# Designing a nanobody against a Lactobacillus PAC domain-containing protein

The target is a PAC domain-containing protein from Lactobacillus.

Target sequence, possibly a single domain of the protein: MNLFSIHMPKSVSKVKAIVDDLRSGRKDKHAFWFEVRGRFVYIQYLAVRNKAGEYLGVLEVLQDITDLRALQGKKKEL

Starting nanobody, numbered sequentially rather than by an antibody scheme: EVQLLESGGGLVQPGGSLRLSCAASGRSVDDFFLAWFRQAPGKERELVSEILNPSFIKYADSVKGRFTISRDNSKNTLYLQMNSLKPEDTAVYYCNAIPRNPESDADYWGQGTLVTVSS

All structures and binding effects described here are computed, and it would take experiments to confirm them.

## The binder's CDR3 and CDR2 loops

What does p.Pro102Gln do to binding, given that this CDR3 proline rests against target Phe32 and Phe34?

Prediction: The replacement is tolerated, with no clear gain, and the starting design remains the parent sequence, the best so far and the basis for the next variant. Gln102 still touches target Phe34 but not Phe32. Binder Glu103 loses its salt bridge to target Lys14, which suggests that this pairing is dispensable.

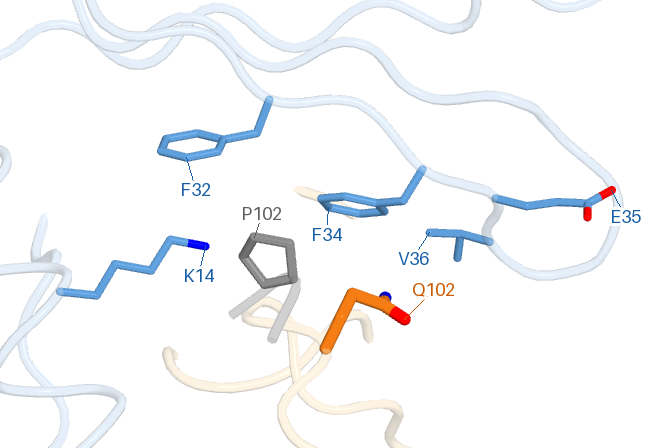
The p.Pro102Gln site near target Lys14, Phe32 and Phe34, with the old side chain in gray, the new one in orange and target residues in blue. Each close-up shows one of several predicted models, with close polar atoms joined by dashes; the description keeps to bonds found in a majority of the models.

Binder Glu103 lies against target Lys14 and forms a salt bridge with it. What happens when p.Glu103Asp shortens the side chain?

Prediction: Computed binding is essentially unchanged, and the parent sequence stays. The pose shifts, but Asp103 keeps the salt bridge, so either acid seems able to reach the flexible lysine.

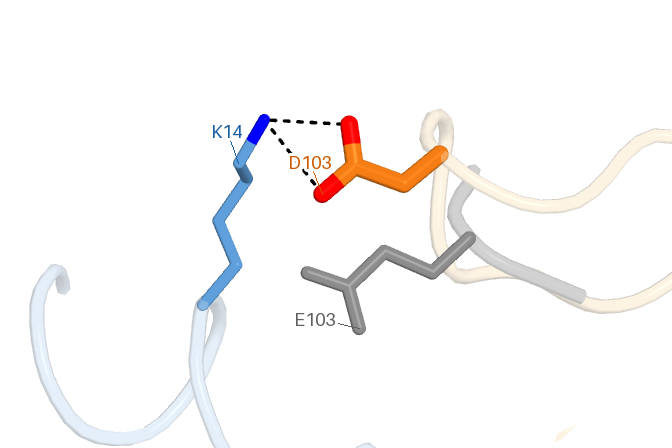
The p.Glu103Asp replacement beside target Lys14.

In CDR2, Asn53 hydrogen-bonds to target Glu60. How does the nonpolar replacement p.Asn53Leu fare?

Prediction: This variant ranks about the same and is not kept. Leu53 gives up the hydrogen bond and settles against target Leu3 and Leu62, while binder Leu52 and Phe56 lose touch with Leu62. The gains and losses may roughly cancel.

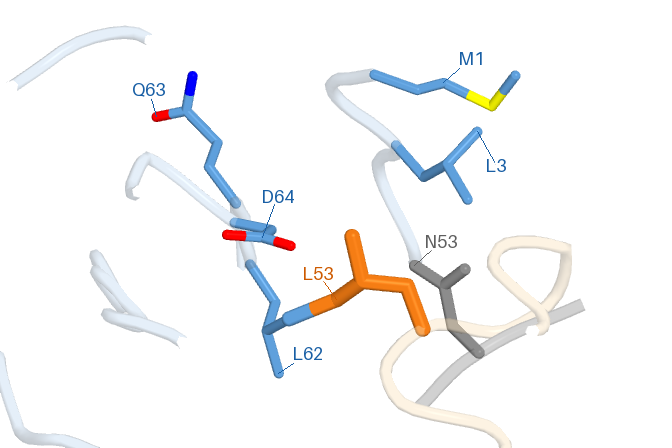
The p.Asn53Leu site near target Leu3 and Leu62, with the old binder overlaid on the new pose.

Binder Lys58 only grazes target Arg39 and Asp64. What follows from trimming it with p.Lys58Ala?

Prediction: The variant is expected to bind more tightly and becomes the parent sequence. Ala58 stays at the fringe, but the pose shifts: binder Glu50 now lies against target Arg39, and binder Asn53 reaches target Ser5 and His7. Removing a positive charge near Arg39 plausibly eases repulsion.

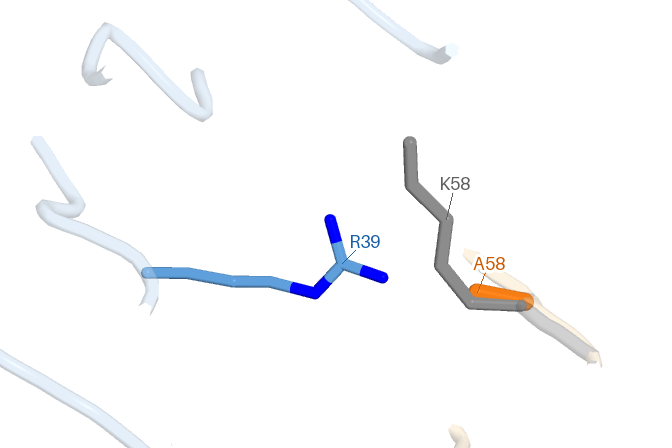
The p.Lys58Ala site and target Arg39, with the old binder overlaid on the new pose.

## The target's strands and N-terminal segment

Binder Pro54 touches target His7, and binder Phe56 spreads across target Asn2, Arg39, Leu62 and Asp64. What is the joint effect of p.Pro54Gly and p.Phe56Val?

Prediction: Modelled affinity falls, so the pair is dropped. In a shifted pose, Gly54 has no lasting contact and Val56 merely brushes target Leu62. Lost aromatic surface or a floppier loop could be responsible, and this variant cannot separate the two.

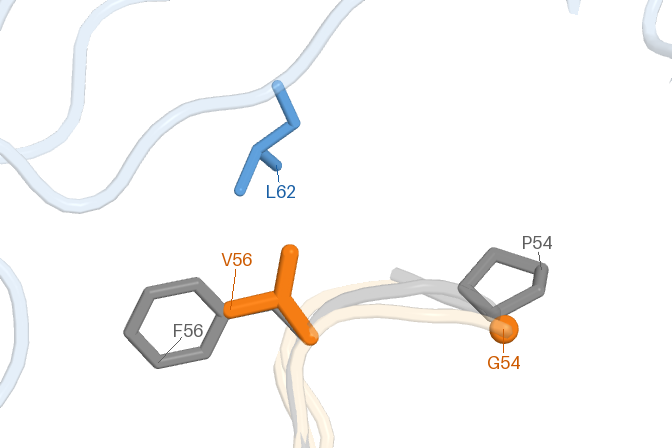
The p.Pro54Gly and p.Phe56Val replacements with target Leu62, the old binder overlaid on the new pose.

Phe33 in CDR1 nestles among target Phe34, Val36 and Ile43, and its backbone hydrogen-bonds to target Arg37. How does this patch respond to p.Phe33Ile?

Prediction: The replacement is severely damaging in the model, and Phe33 stays. No reliable bound arrangement emerges, so there are no new contacts to read. A side chain that branches close to the backbone probably cannot cover the patch as a flat ring does.

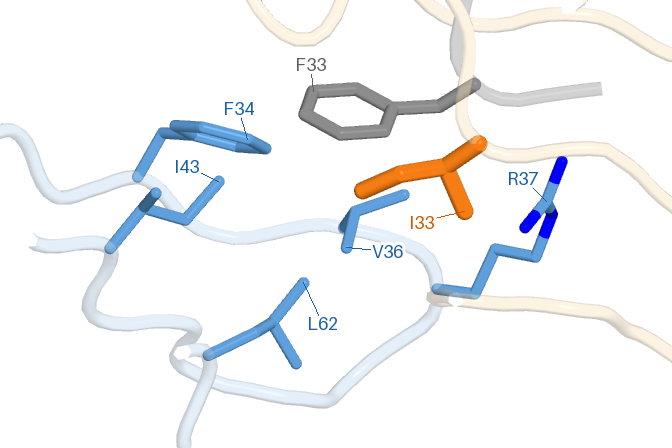
The p.Phe33Ile site among target Phe34, Val36, Arg37 and Ile43.

Binder Ser55 touches target Ser5 and makes hydrogen bonds with target Asn2 and Ile6, while binder Ile98 leans on target Arg37. What comes of combining p.Ser55Gly with p.Ile98Leu?

Prediction: The variant ranks worse and is set aside. Gly55 keeps only a faint contact with target Asn2, Leu98 meets target Val36 instead of Arg37, and binder Asn53 loses its hydrogen bond to target Glu60. Either the missing hydroxyl or the altered branching could account for the decline.

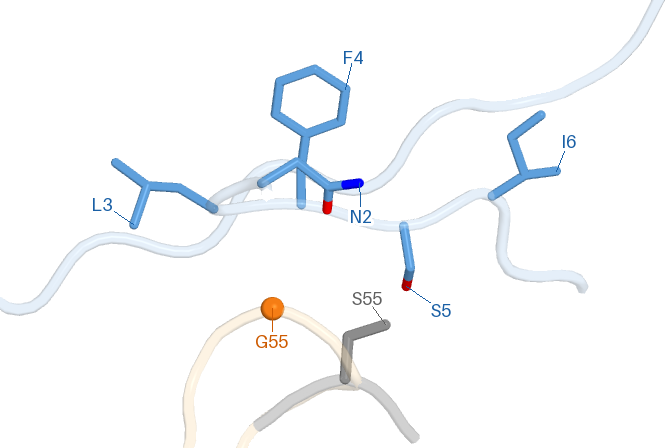
The p.Ser55Gly replacement alongside target Asn2 through Ile6.

Asn96 in CDR3 hydrogen-bonds to target Arg37. What if p.Asn96Trp puts an aromatic ring there?

Prediction: Computed binding is greatly reduced, and the parent sequence stands. The variant cannot be placed on the target with confidence. Tryptophan can stack against arginine, but here it likely crowds the site while removing the amide that suits Arg37.

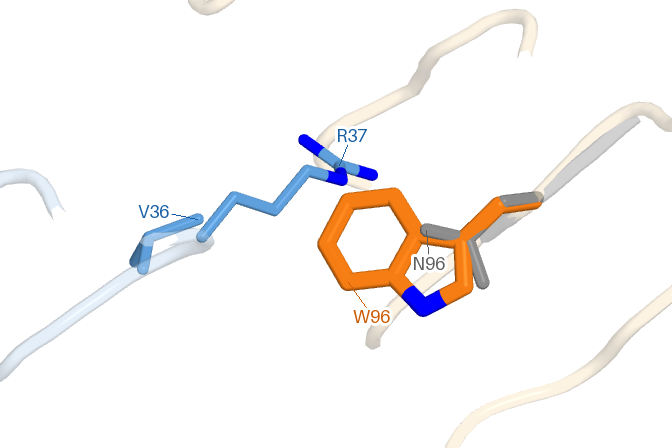
The p.Asn96Trp site near target Val36 and Arg37, with the variant overlaid on the earlier design's pose.

## The CDR1 and CDR3 edges

Binder Asp31 makes only glancing contact with target Val12. Does neutralizing it with p.Asp31Asn matter?

Prediction: The replacement is tolerated but ranks about the same, and it is not carried forward. As the pose shifts, Asn31 meets target Ile6, His7 and Met8 and hydrogen-bonds to the His7 backbone. Binder Asn53 and Pro54 let go of His7, so the new contacts may simply substitute for old ones.

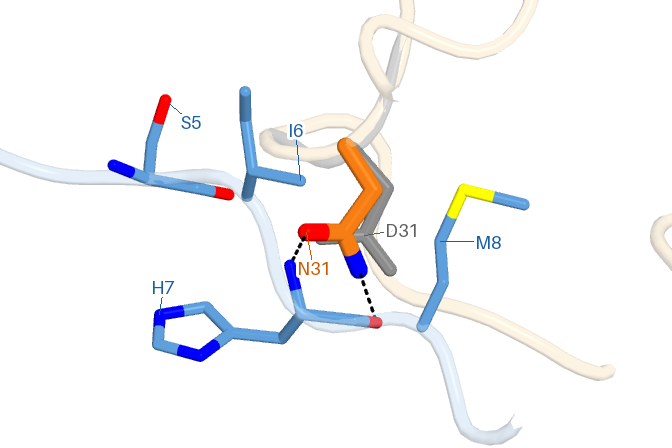
The p.Asp31Asn site beside target Ile6, His7 and Met8, with the old binder overlaid on the new pose.

In the current parent sequence, Pro102 rests on target Phe32 and Phe34, and Glu103 has no consistent partner. What do p.Pro102Gln and p.Glu103Asp do together?

Prediction: Modelled affinity rises, and both join Ala58 in the parent sequence. Gln102 hydrogen-bonds to target Lys14 and still touches Phe34, while Asp103 skims target Lys10. The new hydrogen bond may help. Each replacement was neutral alone, but that was before p.Lys58Ala, so the gain could depend on the pairing, the changed background or both.

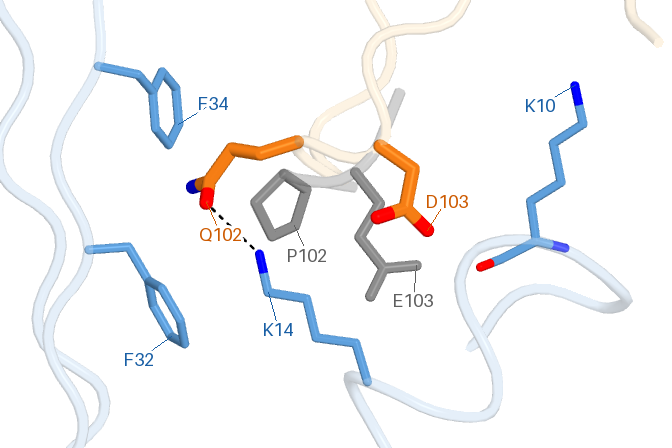
The p.Pro102Gln and p.Glu103Asp replacements near target Lys10, Lys14, Phe32 and Phe34, with the old binder overlaid on the new pose.

Binder Asp30 sits just within reach of target His7. What does reversing its charge with p.Asp30Lys bring?

Prediction: Computed binding is improved, and Lys30 enters the parent sequence. It has no persistent contact with the target, and the contacts do not explain the gain.

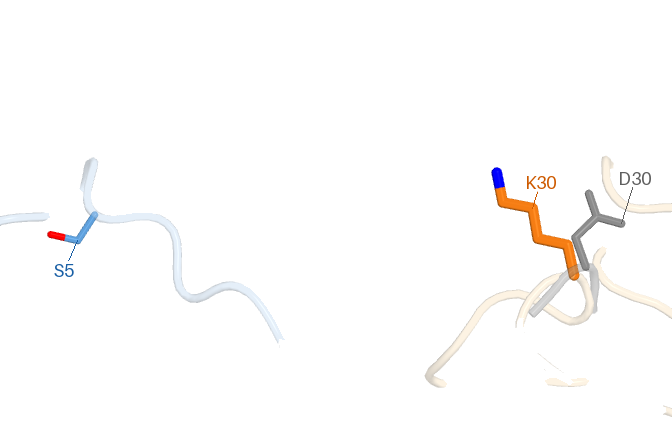
The p.Asp30Lys replacement, shown with target Ser5.

## Around the target's Phe34 and Lys14

Binder Phe33 still sits against target Phe34, Val36 and Ile43. How does the larger ring of p.Phe33Trp compare?

Prediction: The variant is expected to bind much more weakly and is discarded. Trp33 keeps the backbone hydrogen bond to target Arg37 and the contacts with Phe34 and Val36, but touches Leu62 in place of Ile43. The patch seems to select for shape, so a similar set of neighbors can hide a poorer fit.

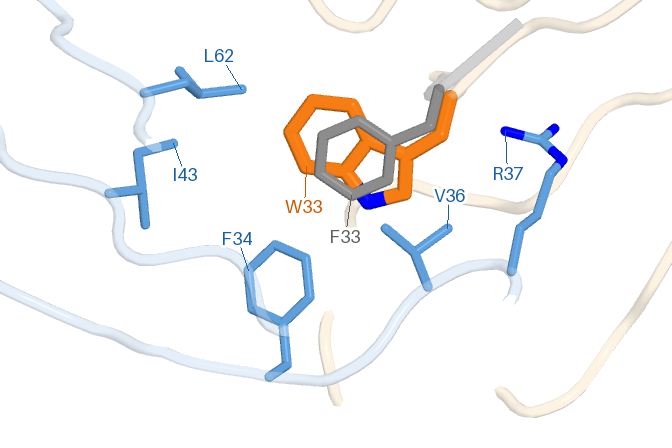
The p.Phe33Trp site among target Phe34, Val36, Ile43 and Leu62.

And what about p.Phe33Leu, which offers the same target residues a smaller, aliphatic side chain?

Prediction: This variant ranks far worse, with no dependable pose, and Phe33 is retained. Since isoleucine, leucine and tryptophan all fare badly, hydrophobic character alone appears insufficient. The site probably needs both the size and the flatness of phenylalanine.

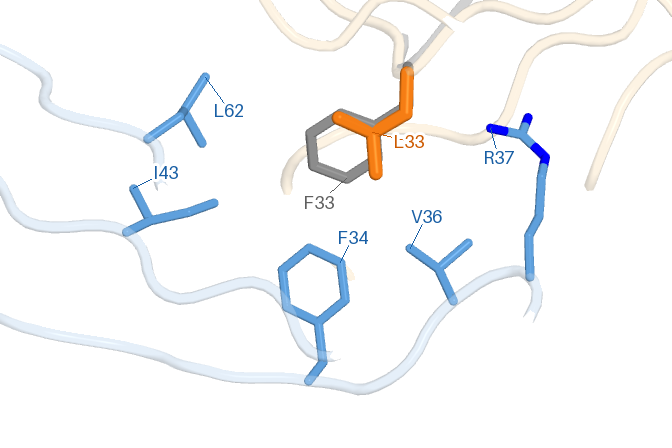
The p.Phe33Leu site with target Phe34, Val36, Arg37 and Ile43.

In the model of the present parent sequence, Gln102 only lightly touches target Ser11. What happens when p.Gln102Pro restores the original residue?

Prediction: Computed affinity falls, so Gln102 stays. The pose shifts, Pro102 grazes target Lys14, and binder Asp103 gains a salt bridge to that lysine, none of which explains the loss. This variant isolates a benefit of glutamine in the current background, although it gave none in the starting design.

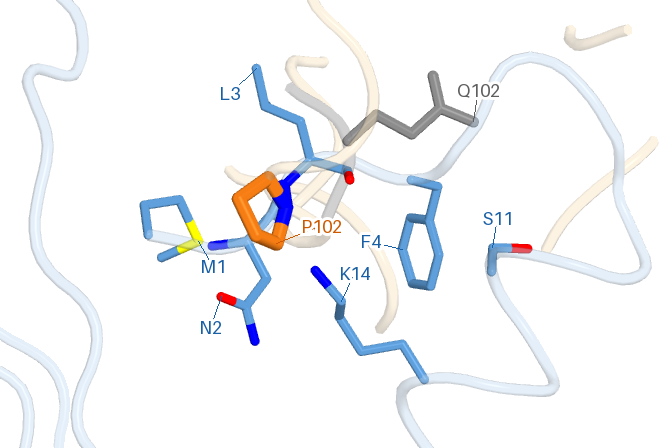
The p.Gln102Pro replacement with target Ser11, Lys14 and Met1 through Phe4.

## Around the target's Leu62 and Arg37

Binder Phe56 covers target Arg39, Leu62 and Asp64. What is the effect of p.Phe56Thr?

Prediction: The replacement is highly damaging to modelled binding and is not adopted. Thr56 reaches only Leu62, and binder Asn53 loses its hydrogen bond to target Glu60. A small branched residue probably cannot span this surface, which also fits the earlier variant containing Val56.

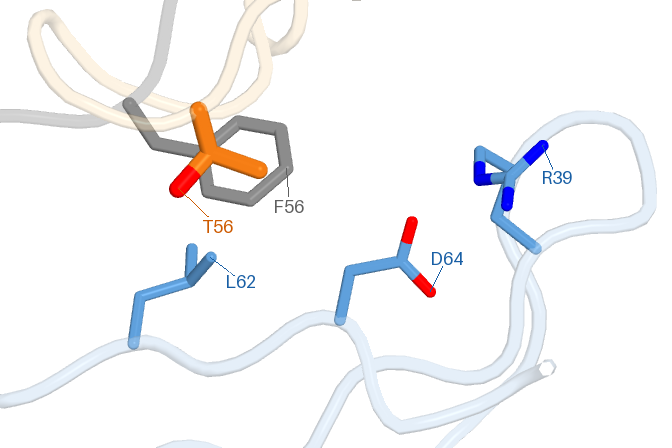
The p.Phe56Thr site facing target Arg39, Leu62 and Asp64.

Binder Leu52 makes a nonpolar contact with target Leu62. How does the interface take p.Leu52Arg?

Prediction: Computed binding drops sharply, and Leu52 is kept. The model finds no convincing placement for the variant. A long, positive side chain is likely a poor match for a greasy spot near target Arg37 and Arg39.

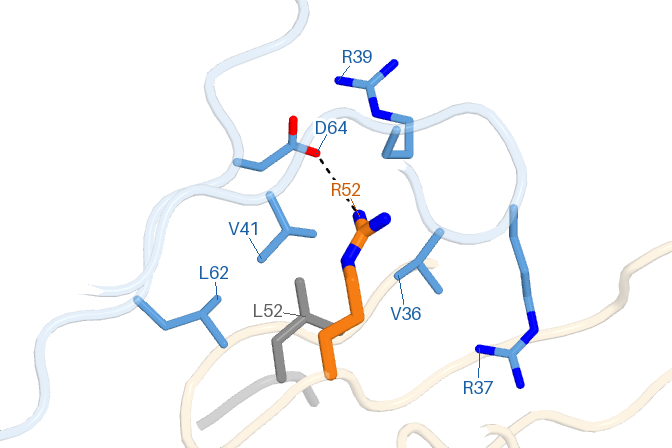
The p.Leu52Arg site near target Arg37, Arg39, Val41 and Leu62.

Next door, binder Asn53 hydrogen-bonds to target Glu60 and touches Leu62. What does p.Asn53Arg do beside that acidic residue?

Prediction: The variant ranks far worse, leaving the parent sequence as it is. Arg53 forms no salt bridge with Glu60. It lies against target Leu62 and hydrogen-bonds to its backbone, while binder Phe56 loses that contact. Leucine was tolerated here in the starting design despite similar losses, so arginine's length or charge is the likelier problem.

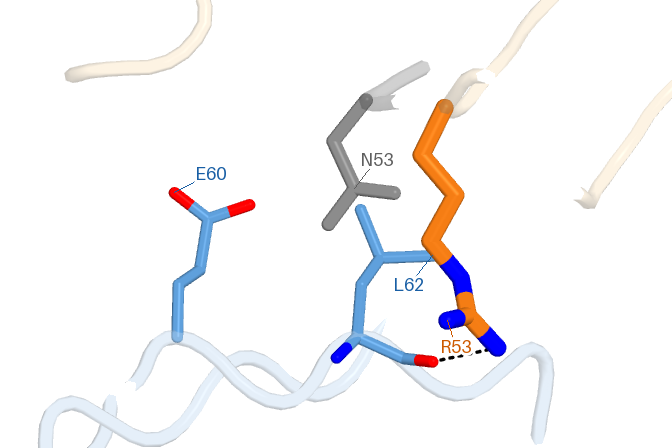
The p.Asn53Arg replacement beside target Glu60 and Leu62.

Binder Asn96 still hydrogen-bonds to target Arg37. What results from the flexible, nonpolar side chain of p.Asn96Met?

Prediction: The variant is expected to bind far more weakly and is rejected. The nanobody adopts a different pose, in which Met96 scarcely reaches target Lys16. Together with the tryptophan result, this suggests that a compact polar partner for Arg37 helps set the binder's orientation.

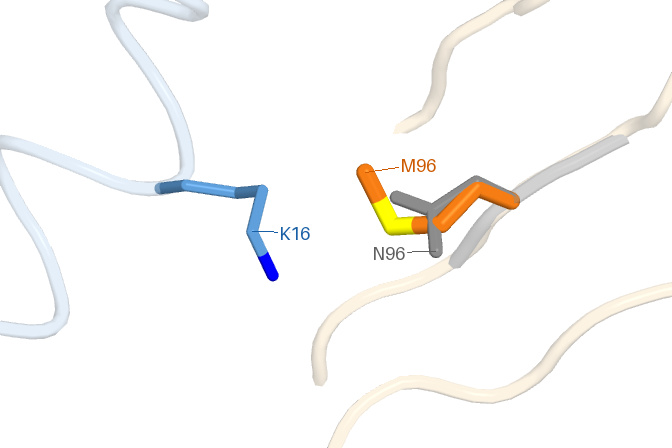
The p.Asn96Met site and target Lys16, with the old binder overlaid on the new pose.

## The whole interface

The best design carries p.Asp30Lys, p.Lys58Ala, p.Pro102Gln and p.Glu103Asp. It ranks far better than the starting nanobody, and its interface is predicted with moderate confidence.

Final sequence: EVQLLESGGGLVQPGGSLRLSCAASGRSVKDFFLAWFRQAPGKERELVSEILNPSFIAYADSVKGRFTISRDNSKNTLYLQMNSLKPEDTAVYYCNAIPRNQDSDADYWGQGTLVTVSS

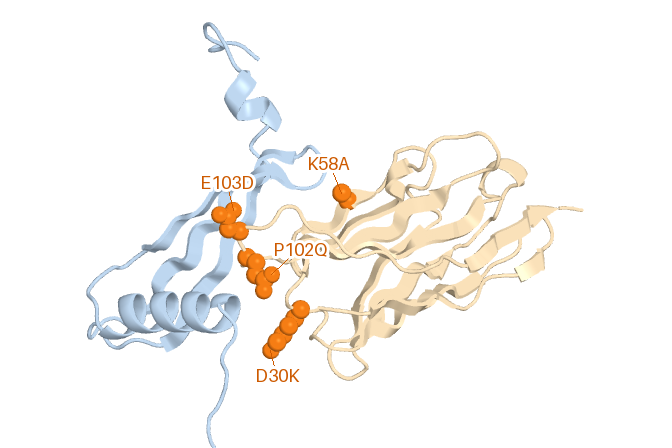
The final complex, with the target in pale blue, the binder in pale orange and side chains that differ from the start as orange spheres.

The predictions favor a binder that covers the nonpolar face of the target's strands with closely matched shapes. Binder position 33 calls for phenylalanine against target Phe34, Val36 and Ile43. Leucine at 52 and a broad ring at 56 suit the surface around target Leu62.

They also favor polar partners for the neighboring charges. Target Arg37 is held by binder Asn96, Glu50 and the Phe33 backbone, with binder Ala35, Phe37 and Ile98 around it. Glu50 also pairs with target Arg39, while binder Asn53 and Arg100 engage target Glu60.

The predicted gains lie at the margins of the binder's footprint: alanine at 58, lysine at 30, and glutamine at 102 alongside aspartate at 103, although their value may depend on the rest of the sequence. The models argue against resizing Phe33, shrinking Phe56, placing arginine at 52 or 53, and exchanging Asn96 for a larger hydrophobic residue.